Redesigning a minibinder against a DUF6966 protein

The target was a DUF6966 domain-containing protein from Pseudomonadota, possibly a single domain of it. Its binding site combined a glycine-rich loop, neighbouring strands and one face of a helix.

Target sequence: MGPKTEELICVLDQLAAMLESDGDTHWSLWMRKARARLMDSDYSGIEYLQQAYGGMGSFNDLILGQSHDNGVLCWKPGHVELNERFDELRNKAAKLSDFIKRNT

Starting binder, 79 residues: DIAEFFKYIFEYLYDIFQFLLKKVKDPEDRLDIRRIFQYLGKRFKSAIESFEASGSEEDLEEIIEILIEILEYIIEISQ

A model of the two together, with the target as the first chain:
């Protein structure tokens, strides 16, 4: 397992934890499934991860730090900083997956 | 096909939105704007899927209404 794959596994672990903490079990599970495949040296995990990145409504468009109060969307405290960290990790995962795909 | 035409229009509006969003400097304002567009996009996706299943005039009207709302919001951001 190369250093870029190890780095991606770490990023996916952090993404999964962040998503779970924000209550997004769907994308948290997606990150964990991609991570599990990579941990098992199954590089189909790269293709599976990349399927999450698209346009409107995909993982690439996801915003964290929201809560519902009687059907009204509100911001949780610290939502700006949360999304800045999320954007960084999400972009890093995309770049690492592209690098691994091109070099395997 | 009418559904594919509307999907094309939506994708074009989405591209304009992304271009305008890059000009918004305040990260909190960017998140507020993205949230509104995400809501409209989810409504569009639901309306298009319903129209693809039903072909009903009601679903068609909902699609048009959503696209008008998106256009109005794009204009507001551009000011």

At the outset, Phe10 and Tyr14 on the binder's first helix lay against Met56 in the target loop. The binder's second helix ran from target Val80, past Trp75, to Asp61 and Ile63. All structures were computed, so every effect on binding is a prediction rather than a measurement. Each round began from the best design so far, called the parent, and was judged against it.

1. As a result of Tyr14→Gln + Gln38→Ile, predicted affinity held. Gln14 lost the tyrosine's contact with target Met56. On the second helix, Ile38 rested against target Asp61 and Ile63 but could not reproduce the glutamine's hydrogen bond to the Asp61 backbone. New packing may have offset these losses. The parent was retained.

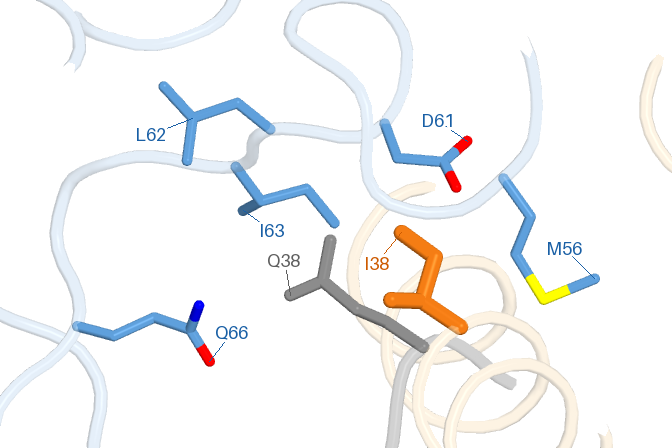
Binder change Gln38→Ile, with the old side chain gray, the new one orange, and target residues including Asp61 and Ile63 blue. Only one of the repeated predictions is pictured each time, with dashes for its possible hydrogen bonds; some don't hold up in repeat predictions, and the text doesn't count them.

2. The binder was changed by Arg34→Ala, and what followed for predicted binding was impairment. The second-helix arginine had lain against target Ile63, although close to the like charge of target Arg90. The variant could not be placed reliably on the target, suggesting that the long side chain was worth more than any repulsion cost. Arg34 stayed.

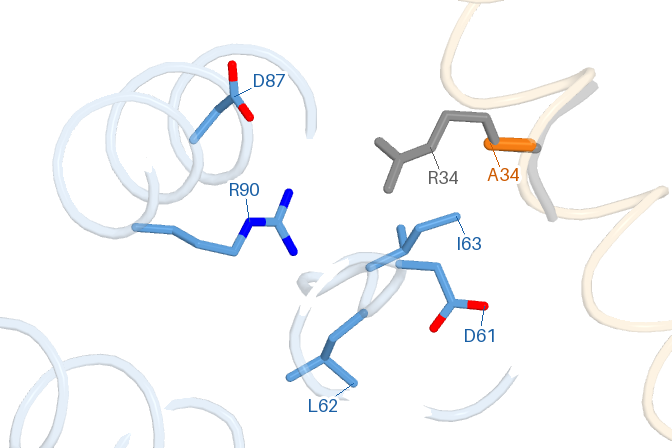
Arg34→Ala beside target Ile63, Asp87 and Arg90.

3. Under Gln38→Met + Glu49→Ser, the modelled interface became weaker. Methionine could not donate the hydrogen bond to the backbone of target Asp61, while Glu49, further along the binder's second helix, had made no lasting contact. With no dependable model of the complex, neither change could be singled out, and both were dropped.

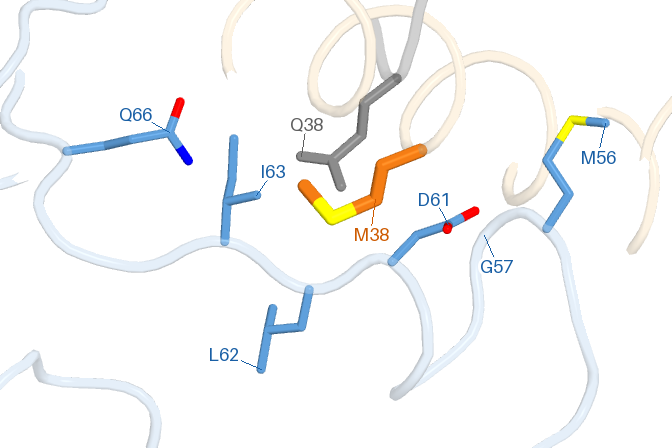
Gln38→Met beside target Asp61, Leu62 and Ile63.

4. As a result of Arg35→Leu, computed affinity stayed about level. The second-helix arginine had stretched across target Gln66, Leu73 and Trp75, whereas leucine touched Ile63 and Trp75. Among other shifts, binder Arg30 gained a salt bridge to target Glu84, and binder Asp32 lost its hydrogen bond to target Trp75. These exchanges apparently cancelled, and the parent stood.

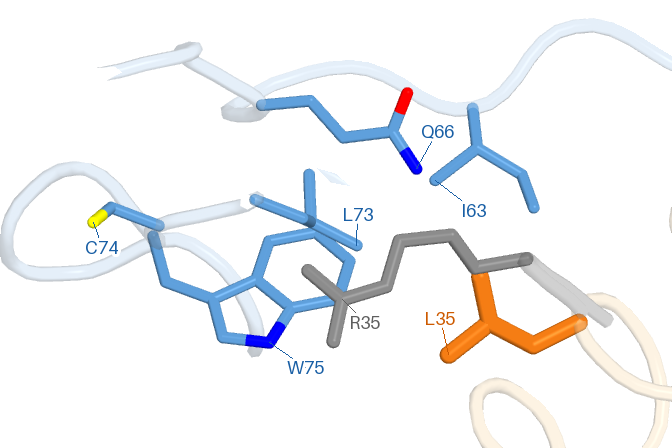
Arg35→Leu with target Ile63, Gln66, Leu73 and Trp75.

5. The binder was changed by Arg34→Met + Gln38→Ile, and predicted binding suffered. Both polar residues beside target Ile63 became hydrophobic, and no reliable binding arrangement emerged. Since Ile38 had been tolerated in round 1, losing the arginine was the likelier cause, though this pair did not isolate it. Neither change was kept.

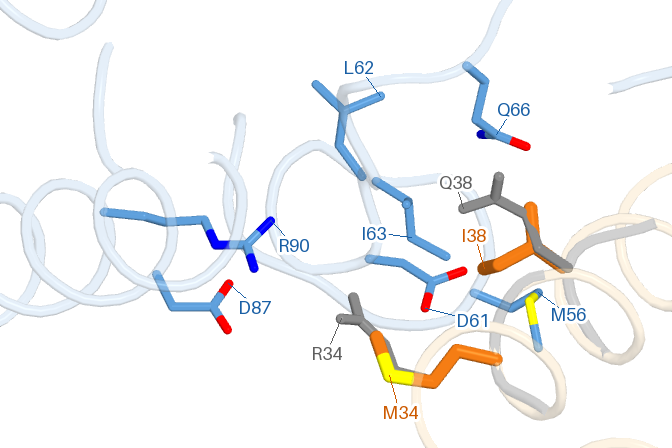
Arg34→Met + Gln38→Ile, overlaid on the earlier design's pose, near target Asp61, Ile63 and Asp87.

6. Under Arg35→Ala, the modelled interface became stronger. Alanine kept only the contact with target Trp75, but binder Arg34 gained a salt bridge to target Asp87, and binder Gln38 moved its hydrogen bond from the backbone of target Asp61 to that of Ile63. Removing bulk may have let the helix settle more favourably. This design became the parent.

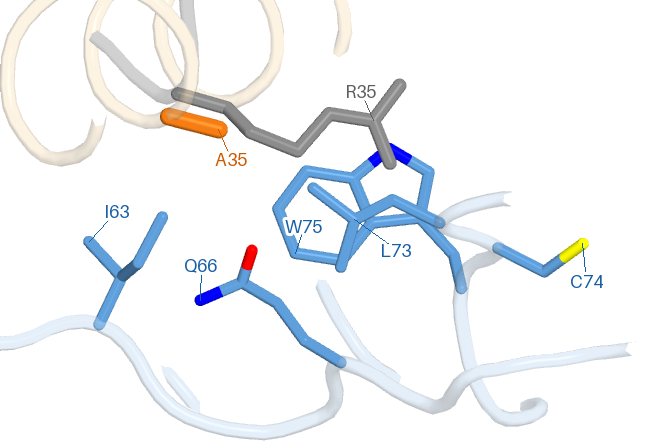
Arg35→Ala with target Gln66, Leu73 and Trp75.

7. As a result of Ala35→Ile, predicted affinity decreased. Isoleucine reached target Ile63 as well as Trp75, and new polar contacts appeared elsewhere, but binder Pro27, Glu28 and Leu31 lost their respective contacts with target Val80, His79 and Trp75. The branched side chain probably displaced its neighbours. Alanine, having now outperformed arginine, leucine and isoleucine, remained.

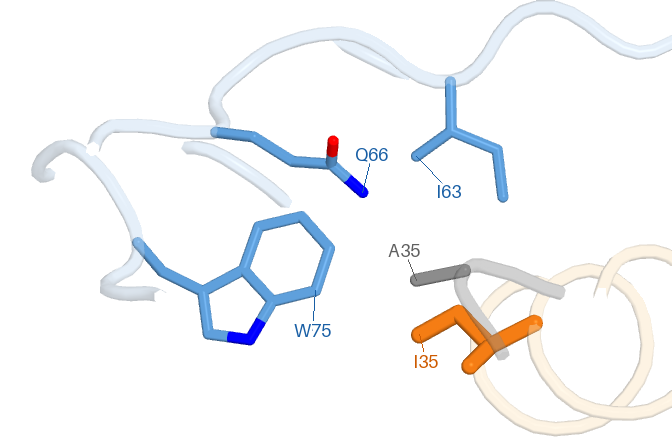
Ala35→Ile with target Ile63, Gln66 and Trp75.

8. The binder was changed by Asp32→Glu, with no net effect on predicted binding. The longer acid on the second helix preserved the hydrogen bond to target Trp75 and also leaned against that residue, while binder Glu28 lost touch with target His79. Either carboxylate seemed able to serve the tryptophan, and Asp32 was retained.

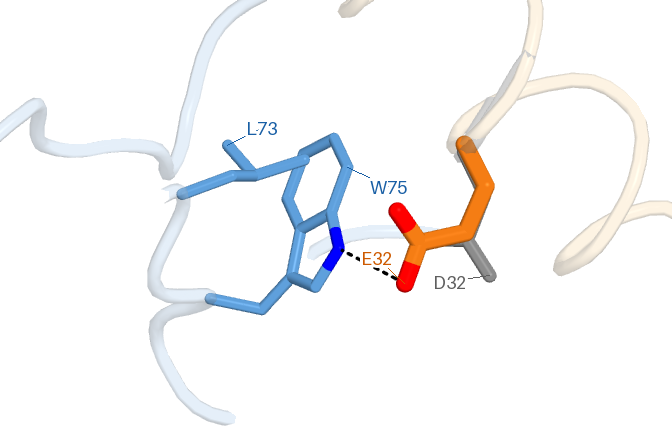
Asp32→Glu beside target Leu73 and Trp75.

9. Under Leu31→Ile + Arg34→Lys, the predicted interface became much weaker. Leu31 had nestled among target Trp75, His79, Val80 and Asn83, and Arg34 had paired with target Asp87. The variant had no trustworthy placement. Lysine kept the charge but lacked arginine's reach and broad hydrogen-bonding group, a plausible cause that could not be separated from the new branching at position 31. Both changes were discarded.

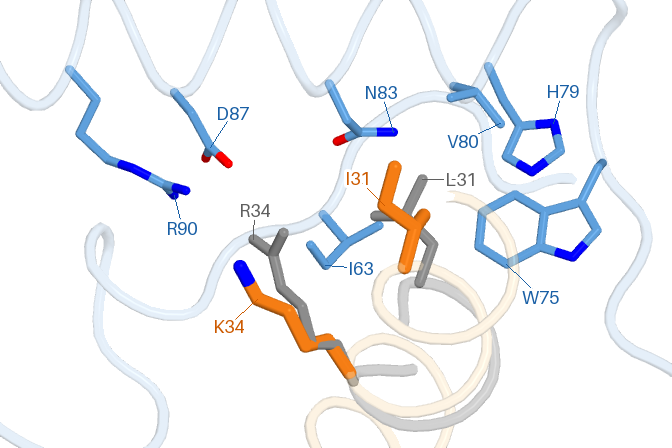
Leu31→Ile + Arg34→Lys with target Ile63, Trp75, Val80 and Asp87.

10. As a result of Pro27→Trp, expected affinity decreased. The proline, near the start of the second helix, had rested on target Val80. Tryptophan may have crowded the target helix or removed useful rigidity, but the modelled complex was too uncertain to tell. Pro27 stayed.

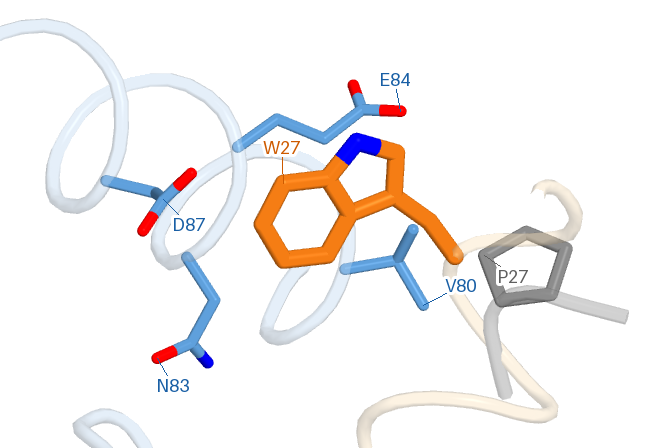
Pro27→Trp near target Val80, Asn83 and Glu84.

11. The binder was changed by Phe10→Leu + Phe37→Gln, and what followed for predicted binding was enhancement. Leu10 still touched target Met56, and Gln37 on the second helix now joined it, where Phe37 had made no consistent contact. Binder Phe17 also reached Met56, and binder Tyr14 met target Gly55 and Asn60 while giving up a hydrogen bond to Asp61. Enclosing the methionine more fully may have outweighed the lost contacts. The changes shared the credit and were carried forward together.

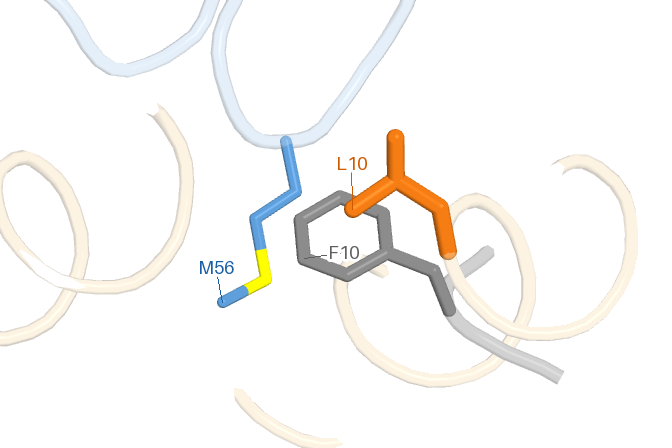
Phe10→Leu beside target Met56, with the old binder overlaid on the new pose.

12. Under Leu31→Ser + Gln38→Met, the computed interface became stronger. Ser31 gave up target Val80 and Asn83, stayed against Trp75, and hydrogen-bonded to His79. Met38 lost the glutamine's hydrogen bond, by then to target Gln66, but lay against both Leu62 and Ile63. Binder Gln37 also reached target Asp61. Met38 had been part of a losing pair in round 3, so its partner change or the surrounding interface probably mattered. This variant became the parent.

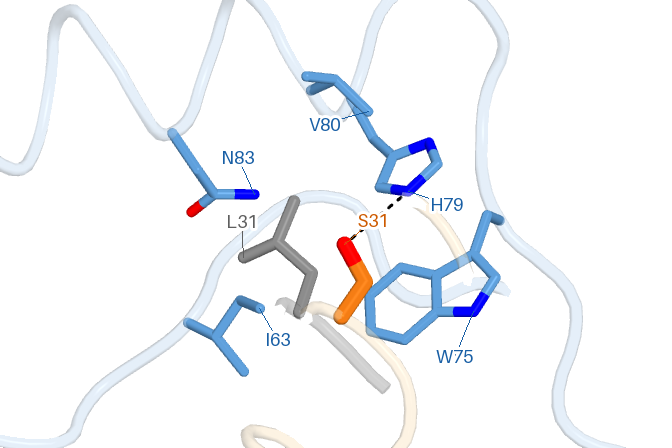
Leu31→Ser among target Trp75, His79, Val80 and Asn83.

13. As a result of Met38→His, predicted affinity increased greatly. Where methionine had touched target Leu62 and Ile63, histidine fitted against Gly57, Ser58, Asp61 and Leu62, hydrogen-bonding to Asp61 and the Ser58 backbone. Binder Gln37 and Lys45 added hydrogen bonds to target Asp61 and the Gly54 backbone, respectively, although some packing elsewhere was lost. A compact polar ring seemed well suited to the accessible backbone of a glycine-rich loop. His38 was adopted.

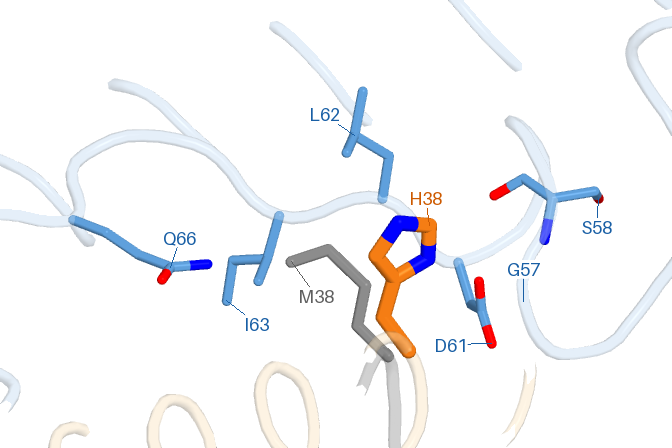
Met38→His with target Gly57, Ser58, Asp61 and Leu62.

14. The binder was changed by Asp1→Ser + Ser31→Ile, with no net effect on modelled binding. Position 1, at the chain's end, had no stable contact in either form. Ile31 exchanged the hydrogen bond to target His79 for wider packing on Ile63, Trp75, His79 and Asn83. This tolerance pointed toward Lys34 as the trouble in round 9, albeit in a different background. The parent stood.

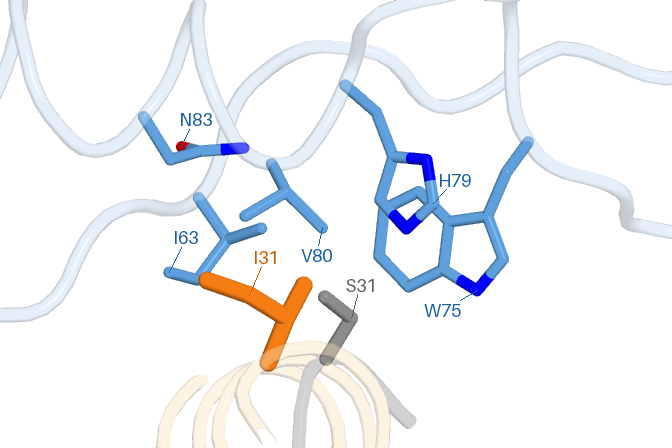
Ser31→Ile among target Ile63, Trp75, His79 and Asn83.

15. Under His38→Phe, the predicted interface became much weaker. Phenylalanine touched the same target residues, Gly57, Ser58, Asp61 and Leu62, but had no ring nitrogens to hydrogen-bond with them. The comparison strongly suggested that histidine's value lay in its polar bonds, and that filling the space was not enough. His38 was kept.

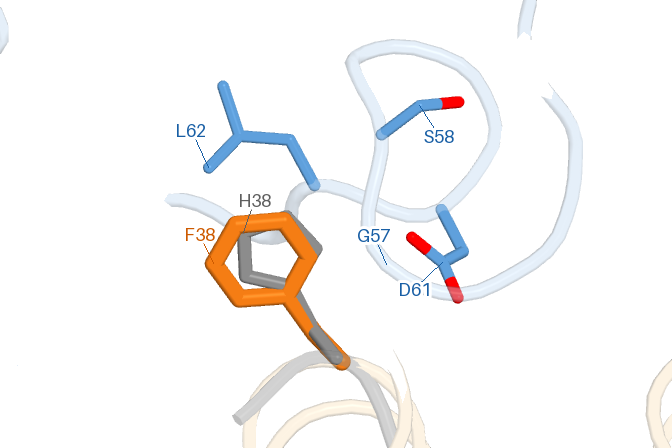
His38→Phe with target Gly57, Ser58, Asp61 and Leu62.

16. As a result of Leu10→Trp, computed affinity decreased. Tryptophan kept the contact with target Met56, hydrogen-bonded to its backbone and reached Gly54. However, binder Lys45 lost both its bond to the target Gly54 backbone and its contact with Gly57. The large ring seemed to gain its hold at the lysine's expense, and Leu10 remained.

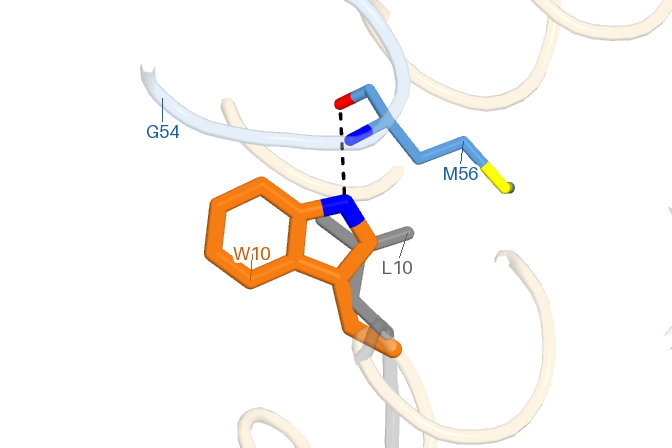
Leu10→Trp beside target Gly54 and Met56.

17. The binder was changed by Glu28→Leu, and predicted binding was essentially unaltered. Early in the second helix, the glutamate had rested on target Trp75, whereas leucine only grazed Trp75 and His79. Binder Ile70 regained a contact with target Met56. Added hydrophobicity brought no evident benefit here, so the parent was retained.

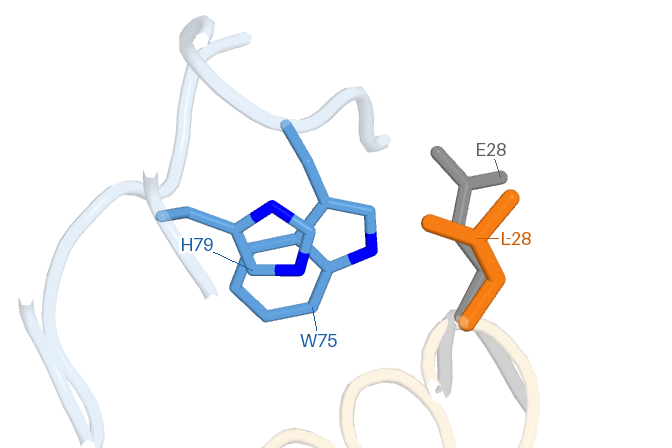
Glu28→Leu beside target Trp75 and His79.

The best design came from round 13 and carried Phe10→Leu + Leu31→Ser + Arg35→Ala + Phe37→Gln + Gln38→His. It was predicted to bind far better than the starting binder, through a confidently modelled interface.

Final sequence: DIAEFFKYILEYLYDIFQFLLKKVKDPEDRSDIRAIQHYLGKRFKSAIESFEASGSEEDLEEIIEILIEILEYIIEISQ

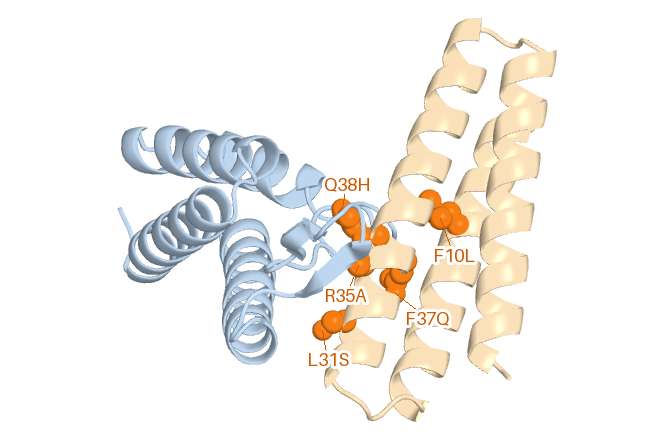
The whole final complex, with the target pale blue, the binder pale orange, and side chains that differ from the start as orange spheres.

The predictions favoured, above all, a binder that hydrogen-bonded to the target's glycine-rich loop. Binder His38 engaged target Ser58 and Asp61, supported by binder Gln37 and Lys45. Beside them, binder Leu10, Tyr14, Phe17 and Gln37 enclosed target Met56, although the benefits of Leu10 and Gln37 were never separated.

Across the rest of the site, the models favoured arginine at binder position 34, spanning target Ile63 and Asp87, and a small alanine at binder position 35 against target Trp75. Either acid served at binder position 32, serine and isoleucine both suited position 31, and position 28 tolerated leucine.

The changes to avoid, by these predictions, were a nonpolar replacement for binder His38, bulk at position 35, and tryptophan at position 10 or 27. Every variant that replaced binder Arg34 also fared worse. Larger side chains sometimes made new contacts of their own, but tended not to help when their neighbours lost theirs.